# Reading a Nanobody Interface on a CAP-Gly Domain, One Mutation at a Time

The target is a CAP-Gly domain-containing protein from Bilateria, and the sequence shown may be one domain of it. CAP-Gly domains are best known for recognizing the C-terminal tails of tubulin and of other microtubule-associated proteins. The binder is a nanobody, a single antibody domain that meets its target mainly through three loops, CDR1, CDR2 and CDR3.

Target sequence: MGKYNPEEAARREAEKKREEEEEENAVKKIAVNDRCLVSVPGQPVRKGQVMYVGKTEFKPGWWVGIKYDEPMGKNDGTVAGKQYFSCAPKYGGFVKPIHVEVGDFPEDDDLGLDDEL

Starting nanobody: QVQLQESGGGLVQAGGSLRLSCAASGRTSSIPLVGWFRQAPGKEREFVATIFLRSGHSYYTDSVKGRFTISRDNAKNTVYLQMNSLKPDDTAVYYCAALDYGRVSGRSLEDSGYWGQGTQVTVSS

Folding the sequences together gives this model.
């Protein structure tokens, strides 16, 4: 019999439950079609629209699918053969809910050109 | 234009605690994201933690998870970093940075953020 520690096992289970509750609470504040800001350390901050909120087949836990305003994602809404949403290639991505802030993040109009002007 | 002022640094023995503050002033209503970074002597600046100001969602580098907590008080325009169980390796100048994302997208917090002047944290063994 290996080294069983019931106190360590209980601590690990309590931490797993807490993490699941935090993730669930975060995802409840995020709805499909919300405008959002996405921040993942080491990556540019990106704006986009929430296209999917839920569980996935590629990894456990809650996931948020985003259509970015620029081609700064990894997919087109399909991952490993399953389509979660649809967008142009490289505009789609999936991130954990903790990386997503919904709010008043309108698309930039840098391409709108006030150029007469 | 936003100004950031860090405070709360100092000398502490290993195992001790410090609470850093990052107070923002100026045009703060357009700031969605604040982060803490640190730079040890002879090393590059590294990410420590970020927080979204509206939701409170936060993220930490692995080496500080479980020891550091980032939080905010939006009424005071202040973000905090509670640092517990400090180690000598945590010795660094700590900087806060805030992103004004109103007219610029696709930029990292490090590249486009407003920065404070830094506060020294020294952890003795």
């Amino acid at each position: 019999m290996g080294k069983y520690n019931p106190e360590e096992a209980a601590r690990r289970e309590a931490e797993k439950k807490r993490e699941e509750e935090e993730e669930e609470n975060a995802v409840k504040k995020i709805a499909v079609n919300d405008r959002c800001l996405v921040s993942v350390p080491g990556q540019p901050v990106r704006k986009g629209q929430v296209m999917y909120v839920g569980k996935t087949e590629f990894k456990p836990g809650w996931w948020v699918g985003i259509k970015y305003d620029e081609p700064m994602g990894k997919n087109d809404g399909t991952v490993a053969g399953k389509q979660y949403f649809s967008c142009a290639p490289k505009y789609g991505g999936f991130v954990k809910p903790i990386h997503v802030e919904v709010g008043d993040f309108p698309e930039d109009d840098d391409l709108g050109l006030d150029d007469e002007l | 234009q936003v100004q950031l002022q860090e405070s709360g640094g100092g000398l502490v023995q290993a195992g001790g605690s410090l609470r850093l503050s990052c107070a923002a002033s100026g045009r703060t209503s357009s700031i969605p994201l604040v982060g803490w970074f640190r730079q040890a002597p002879g090393k590059e600046r590294e990410f420590v933690a970020t927080i979204f100001l509206r939701s409170g969602h936060s993220y930490y580098t692995d080496s500080v998870k479980g020891r550091f907590t980032i939080s905010r008080d939006n009424a005071k325009n202040t973000v905090y970093l509670q640092m517990n169980s400090l180690k000598p390796d945590d010795t660094a100048v700590y900087y806060c940075a805030a992103l004004d994302y109103g007219r610029v997208s696709g930029r990292s917090l490090e590249d486009s953020g407003y920065w404070g002047q830094g506060t020294q944290v020294t952890v003795s063994s």

Both chains are numbered sequentially, so the nanobody numbers follow no antibody scheme. Every structure and every outcome here is computed, not measured: each variant is judged by modelling its complex with the target and scoring the interface.

## The site

The modelled nanobody sits across two neighboring patches of the target. CDR2 covers one, formed by I98 and H99 at a helix and V100, E101 and V102 in the strand that follows. There, binder F52 packs against S39, H99, V100 and E101, while R54, S55 and H57 add hydrogen bonds and Y59 rests on P41, I98 and H99. CDR3 covers the other patch, centered on target V45 in a loop: binder L99 packs on V45, and G106 and R107 pair with it backbone to backbone. Binder P32 in CDR1 touches L37 and F105 of the target, and framework residue F47 leans on P41.

Each variant below is compared with the current lead, which at first is the starting design.

## CDR2 against the H99–V102 stretch

Q: F52 sits in CDR2. What does the mutation F52Y, which adds a single hydroxyl to the ring, do?

A: F52Y is strongly disfavored by the calculation, and the current lead stays as it was. In the lead, the phenylalanine packs on target S39, H99, V100 and E101. With tyrosine, the model gives no reliable placement of the binder, so there are no new contacts to read. A likely reason is that the added polar group is poorly tolerated in this packed spot.

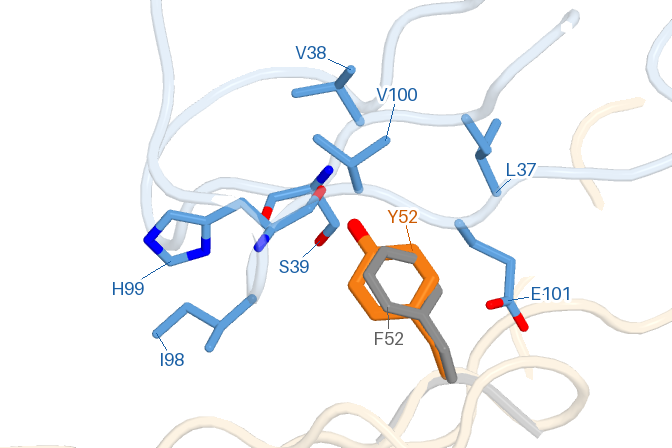
Close-up of F52Y laid onto the earlier design's pose, with the old side chain in gray, the new one in orange and target residues, including S39, H99, V100 and E101, in blue. Here and below, any dashes link polar atoms that lie close in one sampled model; only those that persist from model to model count as bonds in the text.

Q: R54 is two positions further along CDR2. What if it becomes tyrosine, R54Y?

A: This mutation is predicted to be neutral, so the lead is unchanged. Arginine's side chain hydrogen-bonds to the backbone of target V102, and that bond goes. Tyrosine packs instead on E101, G103 and F105, while L33 in CDR1 loses its packing on S39. The hydrogen bond from residue 54's own backbone to E101 survives, which may help explain why so little changes.

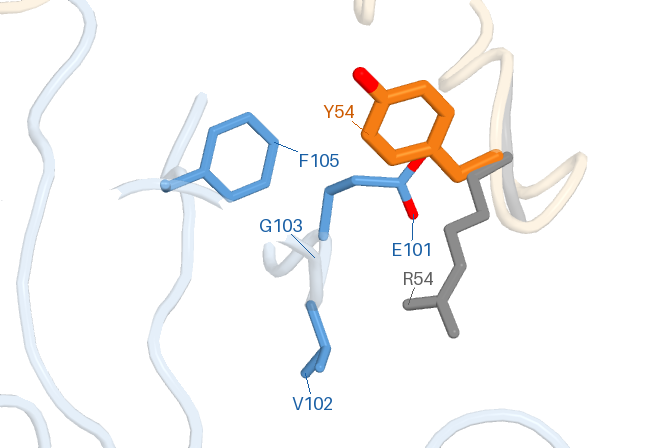
Close-up of R54Y near target residues E101, V102, G103 and F105.

## CDR3 around V45 and K47

Q: S108 lies late in CDR3. How does the large aromatic mutation S108W fare?

A: It scores far below the current lead, which stands. The serine only grazes target Q43, P44 and V45, and once tryptophan replaces it the binder can no longer be placed with confidence. Size is the plausible culprit: tryptophan is much bulkier than serine, and the loop may have no room for it.

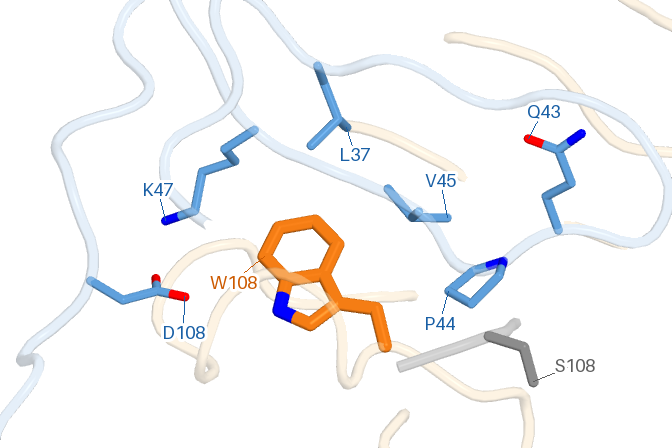
Close-up of S108W near target residues Q43, P44, V45 and K47.

Q: Y101 is near the start of CDR3. What follows from swapping it for a small acid, Y101D?

A: Y101D is predicted to be strongly deleterious, and the lead is kept. The tyrosine has only a light contact with target K47. An acid near a lysine might look attractive on charge alone, yet the modelled complex loses its dependable pose. Losing the large aromatic side chain may cost more than the opposite charge returns.

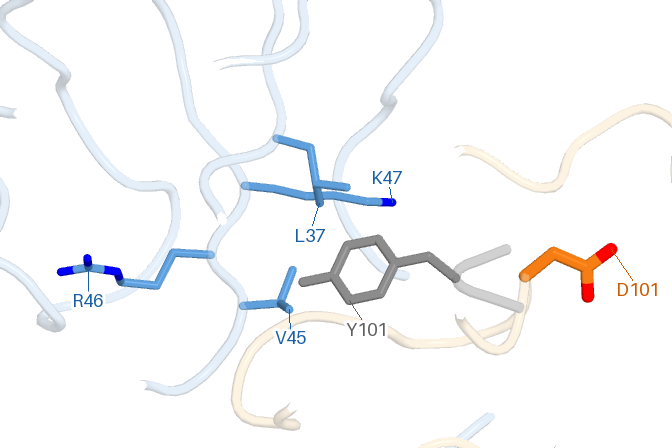
Close-up of Y101D near target residues L37, V45, R46 and K47.

Q: L109 follows S108 in CDR3. Can it be replaced by a long, charged side chain, L109R?

A: The calculation strongly disfavors L109R, so the lead does not move. Leucine makes slight contact with target V45, and the arginine variant has no trustworthy pose to compare. Putting a charge where a greasy side chain sat beside valine is a reasonable explanation.

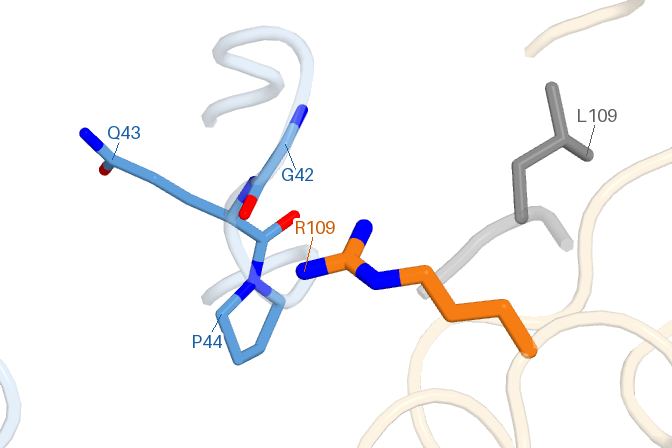
Close-up of L109R laid onto the earlier design's pose, near target residues G42, Q43 and P44.

## From F52 to the CDR3 loop

Q: Back in CDR2, what if F52 gives up its ring but stays hydrophobic, as in F52I?

A: F52I scores far below the lead, which remains in place. The phenylalanine's packing on S39, H99, V100 and E101 has no counterpart to examine, because the model does not settle on a position for the variant. Isoleucine is hydrophobic too, so greasiness alone seems insufficient here; the flat aromatic ring may be what matters.

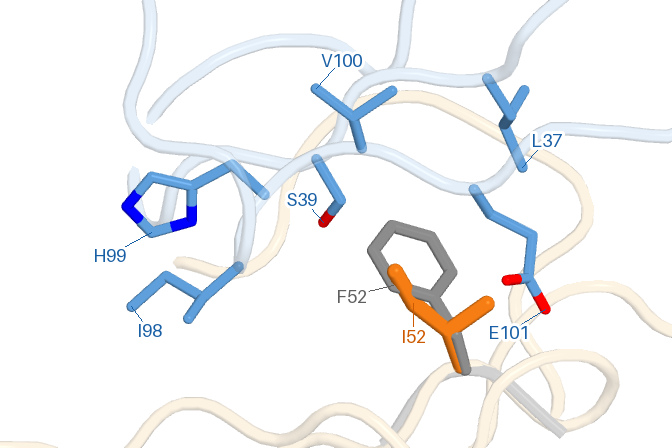
Close-up of F52I laid onto the earlier design's pose, near target residues L37, S39, H99, V100 and E101.

Q: G106 and R107 are neighbors in CDR3. What happens when both change together, G106L and R107Y?

A: The pair is predicted to be strongly deleterious, and neither mutation is carried forward. In the lead, both residues hydrogen-bond through their backbones to the backbone of target V45, and the double variant has no confident placement in which to look for those bonds. Added bulk at the glycine or the lost positive charge at the arginine could each be involved, but the two were changed together and cannot be separated.

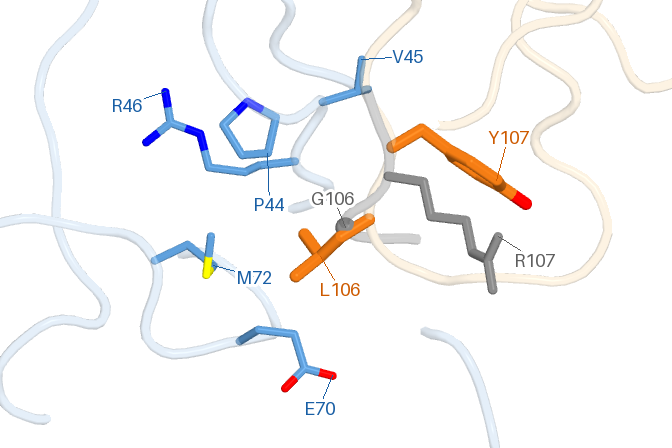
Close-up of R107Y and G106L near target residues P44, V45, R46, E70 and M72.

Q: Y101 can also be exchanged for a larger aromatic. What does Y101W do?

A: This variant scores below the lead, by a plain rather than a large margin, so the tyrosine stays. Tryptophan actually gains contact, packing on target K47, F105 and P106 where tyrosine only brushed K47. Meanwhile L33 in CDR1 loses its packing on S39. That loss may contribute, but the contacts do not fully explain the lower score.

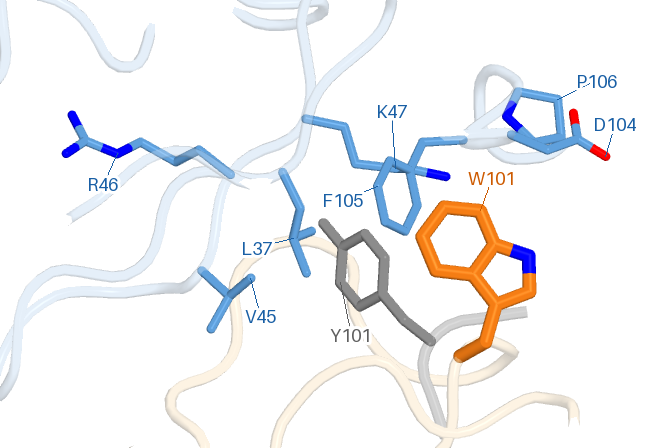
Close-up of Y101W near target residues K47, D104, F105 and P106.

## CDR2 from S55 to Y59

Q: S55 and H57 stand close together in CDR2. How does the double variant S55E and H57L perform?

A: It is strongly disfavored, and the lead keeps both original residues. S55 hydrogen-bonds to target E101 through both its backbone and its side chain. H57 packs on A26 and I98 and hydrogen-bonds to the backbone of V100. None of this can be traced in the variant, whose pose is unreliable. Placing glutamate near E101 sets two negative charges close together, a plausible problem, though the share due to H57L is unknown.

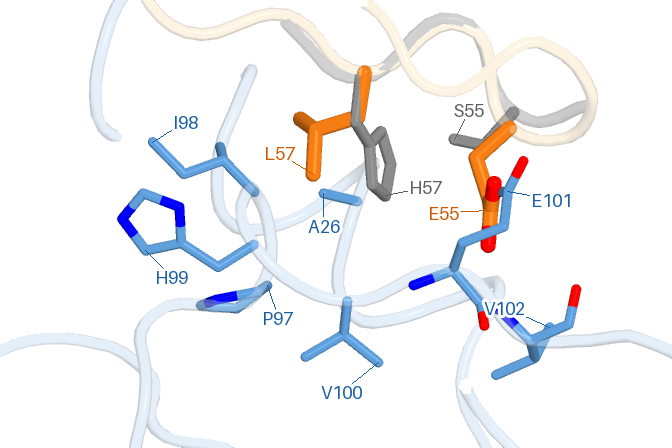
Close-up of H57L and S55E laid onto the earlier design's pose, near target residues A26, I98, V100 and E101.

Q: What if Y59, at the far end of CDR2, becomes lysine while V104 in CDR3 becomes tryptophan, Y59K and V104W?

A: The combination scores far below the lead, which is retained. Y59 packs on target P41, I98 and H99, whereas V104 has no lasting contact with the target. The model cannot place the double variant with any assurance. Trading an aromatic ring for a charged chain could undo the packing at 59, but the bulky tryptophan may be equally to blame.

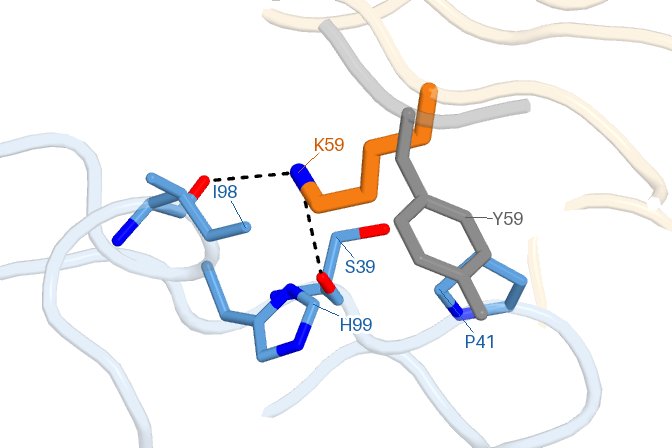
Close-up of Y59K near target residues S39, P41, I98 and H99.

Q: R54 can also take a hydrophobic side chain. What is the effect of R54L?

A: R54L is predicted to be neutral, leaving the lead as it is. The side-chain hydrogen bond to the backbone of V102 disappears, and leucine packs on target E101 and F105 instead. Residue 54 still hydrogen-bonds to E101 through its backbone. Since that bond does not require a particular side chain, it may cushion the exchange.

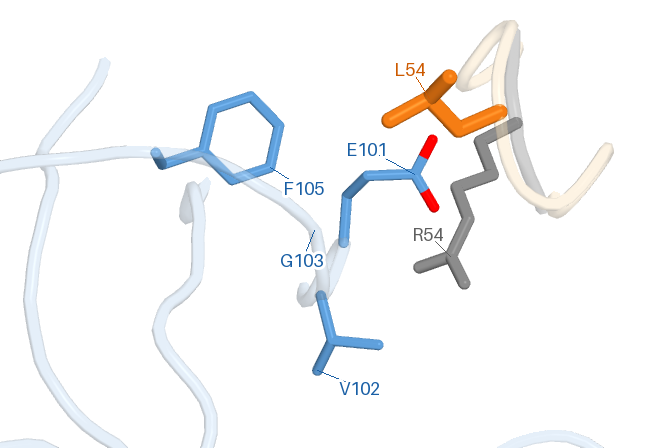
Close-up of R54L near target residues E101, V102, G103 and F105.

Q: And if F52 is cut down to a smaller hydrophobic residue, F52V?

A: The calculation strongly disfavors it, and F52 remains in the lead. Once more there is no believable pose to set beside phenylalanine's packing on S39, H99, V100 and E101. Valine is smaller and has no ring, so it probably cannot fill the same space.

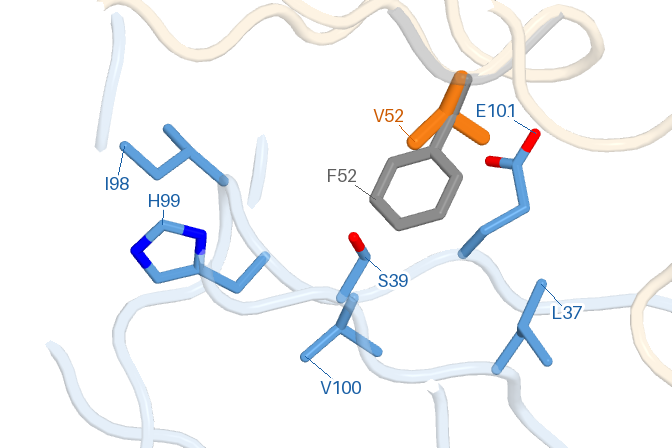
Close-up of F52V laid onto the earlier design's pose, near target residues S39, H99, V100 and E101.

Q: H57 can be replaced by a smaller polar residue. What does H57N do?

A: H57N is predicted to be beneficial, and it is carried forward into a new current lead. On its own contacts this is surprising: histidine's packing on A26 and I98 and its hydrogen bond to the V100 backbone give way to light touches on A26, K29, P97, I98 and V100. Elsewhere, the backbone of S55 gains a hydrogen bond to target K29. The smaller side chain may allow that closer approach, though this is only an inference.

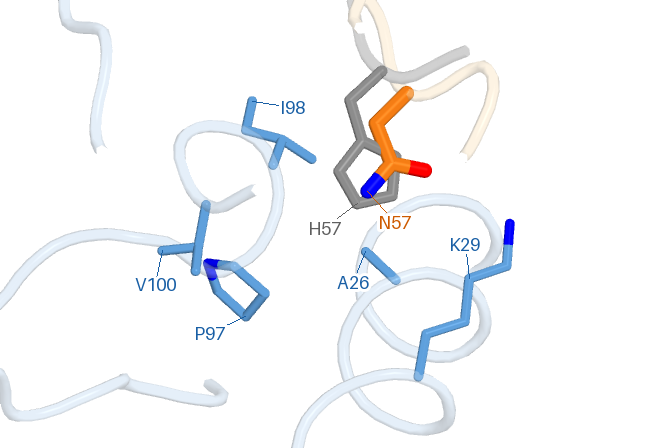
Close-up of H57N near target residues A26, K29, P97, I98 and V100.

## CDR3 and its neighbors

Q: With N57 in the lead, what happens when R107 in CDR3 becomes a small hydrophobic residue, R107V?

A: R107V is predicted to be strongly deleterious, so the arginine is kept. Its listed contact is a backbone-to-backbone hydrogen bond with target V45, which valine could in principle also make. The variant nevertheless has no firm pose. Losing the positive charge may matter, but the contacts themselves do not show why.

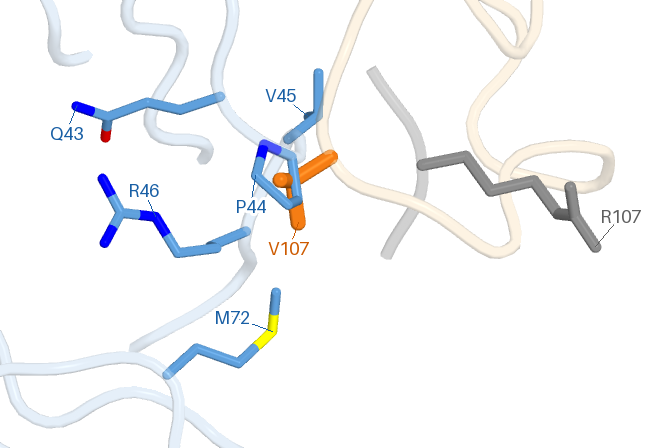
Close-up of R107V laid onto the earlier design's pose, near target residues Q43, P44, V45, R46 and M72.

Q: L99 opens the CDR3 contact with the target. Can it become an acid, L99D?

A: L99D scores far below the current lead, which is unchanged. Leucine packs on target V45, one hydrophobic side chain against another. Aspartate is smaller and charged, a poor partner for valine, and this probably explains why the modelled complex loses its secure placement.

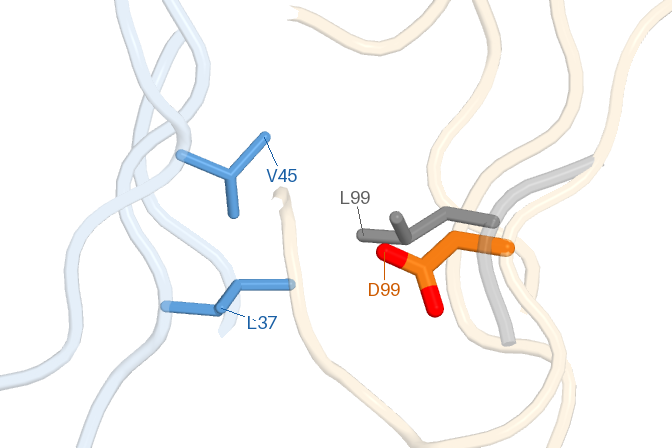
Close-up of L99D laid onto the earlier design's pose, near target residues L37 and V45.

Q: What if two CDR3 positions change at once, G102R and S108T?

A: The pair is favored by the calculation, and both mutations join N57 in the new current lead. Their own contacts barely explain it: residue 102 has no steady contact before or after, and residue 108 still just grazes Q43, P44 and V45. Nearby, V104 begins to pack on V45, while G106 loses its backbone hydrogen bond to the same residue. Which mutation deserves the credit cannot be told.

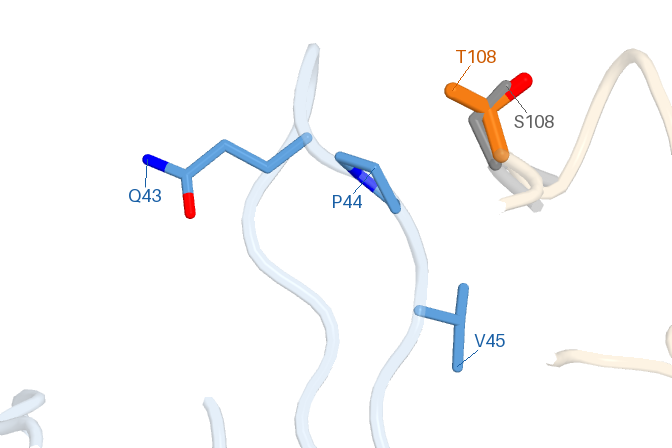
Close-up of S108T near target residues Q43, P44 and V45.

Q: How does the updated lead respond when L109 loses its side chain altogether, L109G?

A: It is strongly disfavored, and L109 stays. The leucine's slight contact with V45 vanishes, and R107 loses its backbone hydrogen bond with V45. V104 now packs on target R46, which evidently does not compensate in the score. Glycine offers no hydrophobic side chain and makes a loop more flexible, so it may hold this part of CDR3 less well.

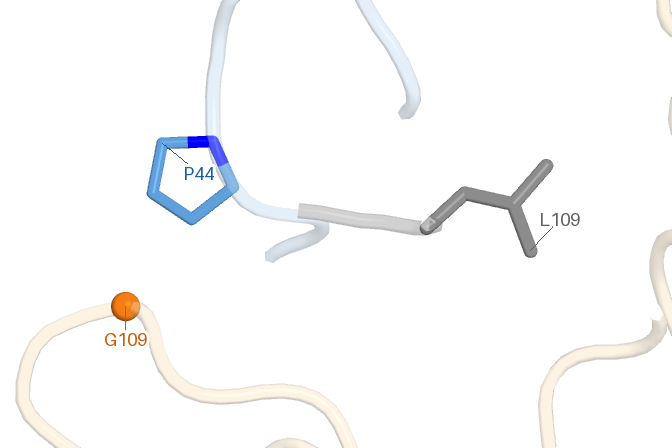
Close-up of L109G, with the old binder laid onto the new pose, near target residue P44.

Q: Finally, what if R54 is stripped to glycine while R103 in CDR3 becomes valine, R54G and R103V?

A: This double variant is predicted to be neutral, and the lead keeps both arginines. Glycine gives up the side-chain hydrogen bond to the V102 backbone but retains the backbone one to E101. Residue 103 goes from no steady contact to a faint one with target D108. That surviving backbone bond may again soften the loss at 54, although the two effects cannot be separated.

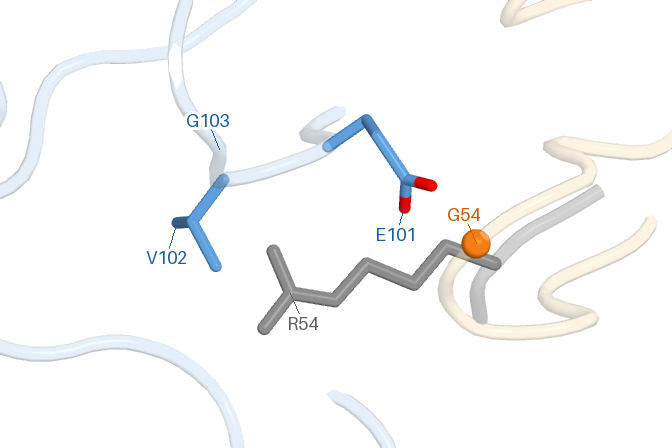
Close-up of R54G near target residues E101, V102 and G103.

## The best design

The overall best is the starting nanobody with H57N, G102R and S108T. It scores far above the start, and its predicted interface is confident. N57 now packs on target I98, and the backbone of S55 hydrogen-bonds to both K29 and E101. In CDR3, Y101 packs on F105, V104 packs on V45 and K47, and S105 hydrogen-bonds to E70. Whether it binds in reality is unknown.

Final nanobody: QVQLQESGGGLVQAGGSLRLSCAASGRTSSIPLVGWFRQAPGKEREFVATIFLRSGNSYYTDSVKGRFTISRDNAKNTVYLQMNSLKPDDTAVYYCAALDYRRVSGRTLEDSGYWGQGTQVTVSS

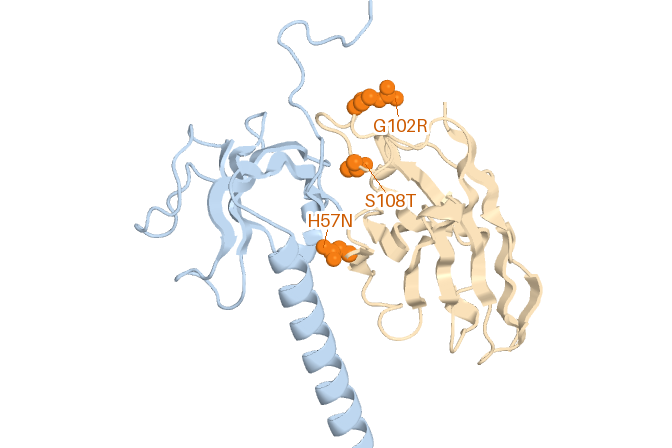
The whole final complex, with the target in pale blue, the nanobody in pale orange and the side chains that differ from the start as orange spheres.

## What this target wants from a binder

In CDR2, the predictions favor phenylalanine at 52, packed against S39, H99, V100 and E101. A hydroxyl on the ring, or a smaller side chain without one, is strongly disfavored. Position 54 is far more forgiving: tyrosine and leucine are both neutral, as is glycine alongside R103V, and in all three the backbone bond to E101 persists. At 57, small, polar asparagine is preferred to histidine. Keeping serine at 55 and an aromatic at 59 looks prudent, since glutamate and lysine there appeared only in failing pairs.

In CDR3, the V45 patch favors hydrophobic leucine at 99 and 109; a charge at either position, or glycine at 109, is strongly disfavored. Position 108 should stay small: tryptophan fails, while threonine is accepted as part of a favorable pair. Tyrosine is the best residue tried at 101, ahead of tryptophan and well ahead of aspartate. Arginine at 107 is worth keeping, although its contacts do not say why, and the case for glycine at 106 rests on one double variant. Arginine at 102 is promising but was tested only together with S108T.

More contact is not automatically better: Y101W gains packing and scores lower, while H57N gives up its own contacts and scores higher. On this target, the predictions favor keeping the hydrophobic anchors and backbone bonds intact and looking for gains at the polar and lightly touching positions around them.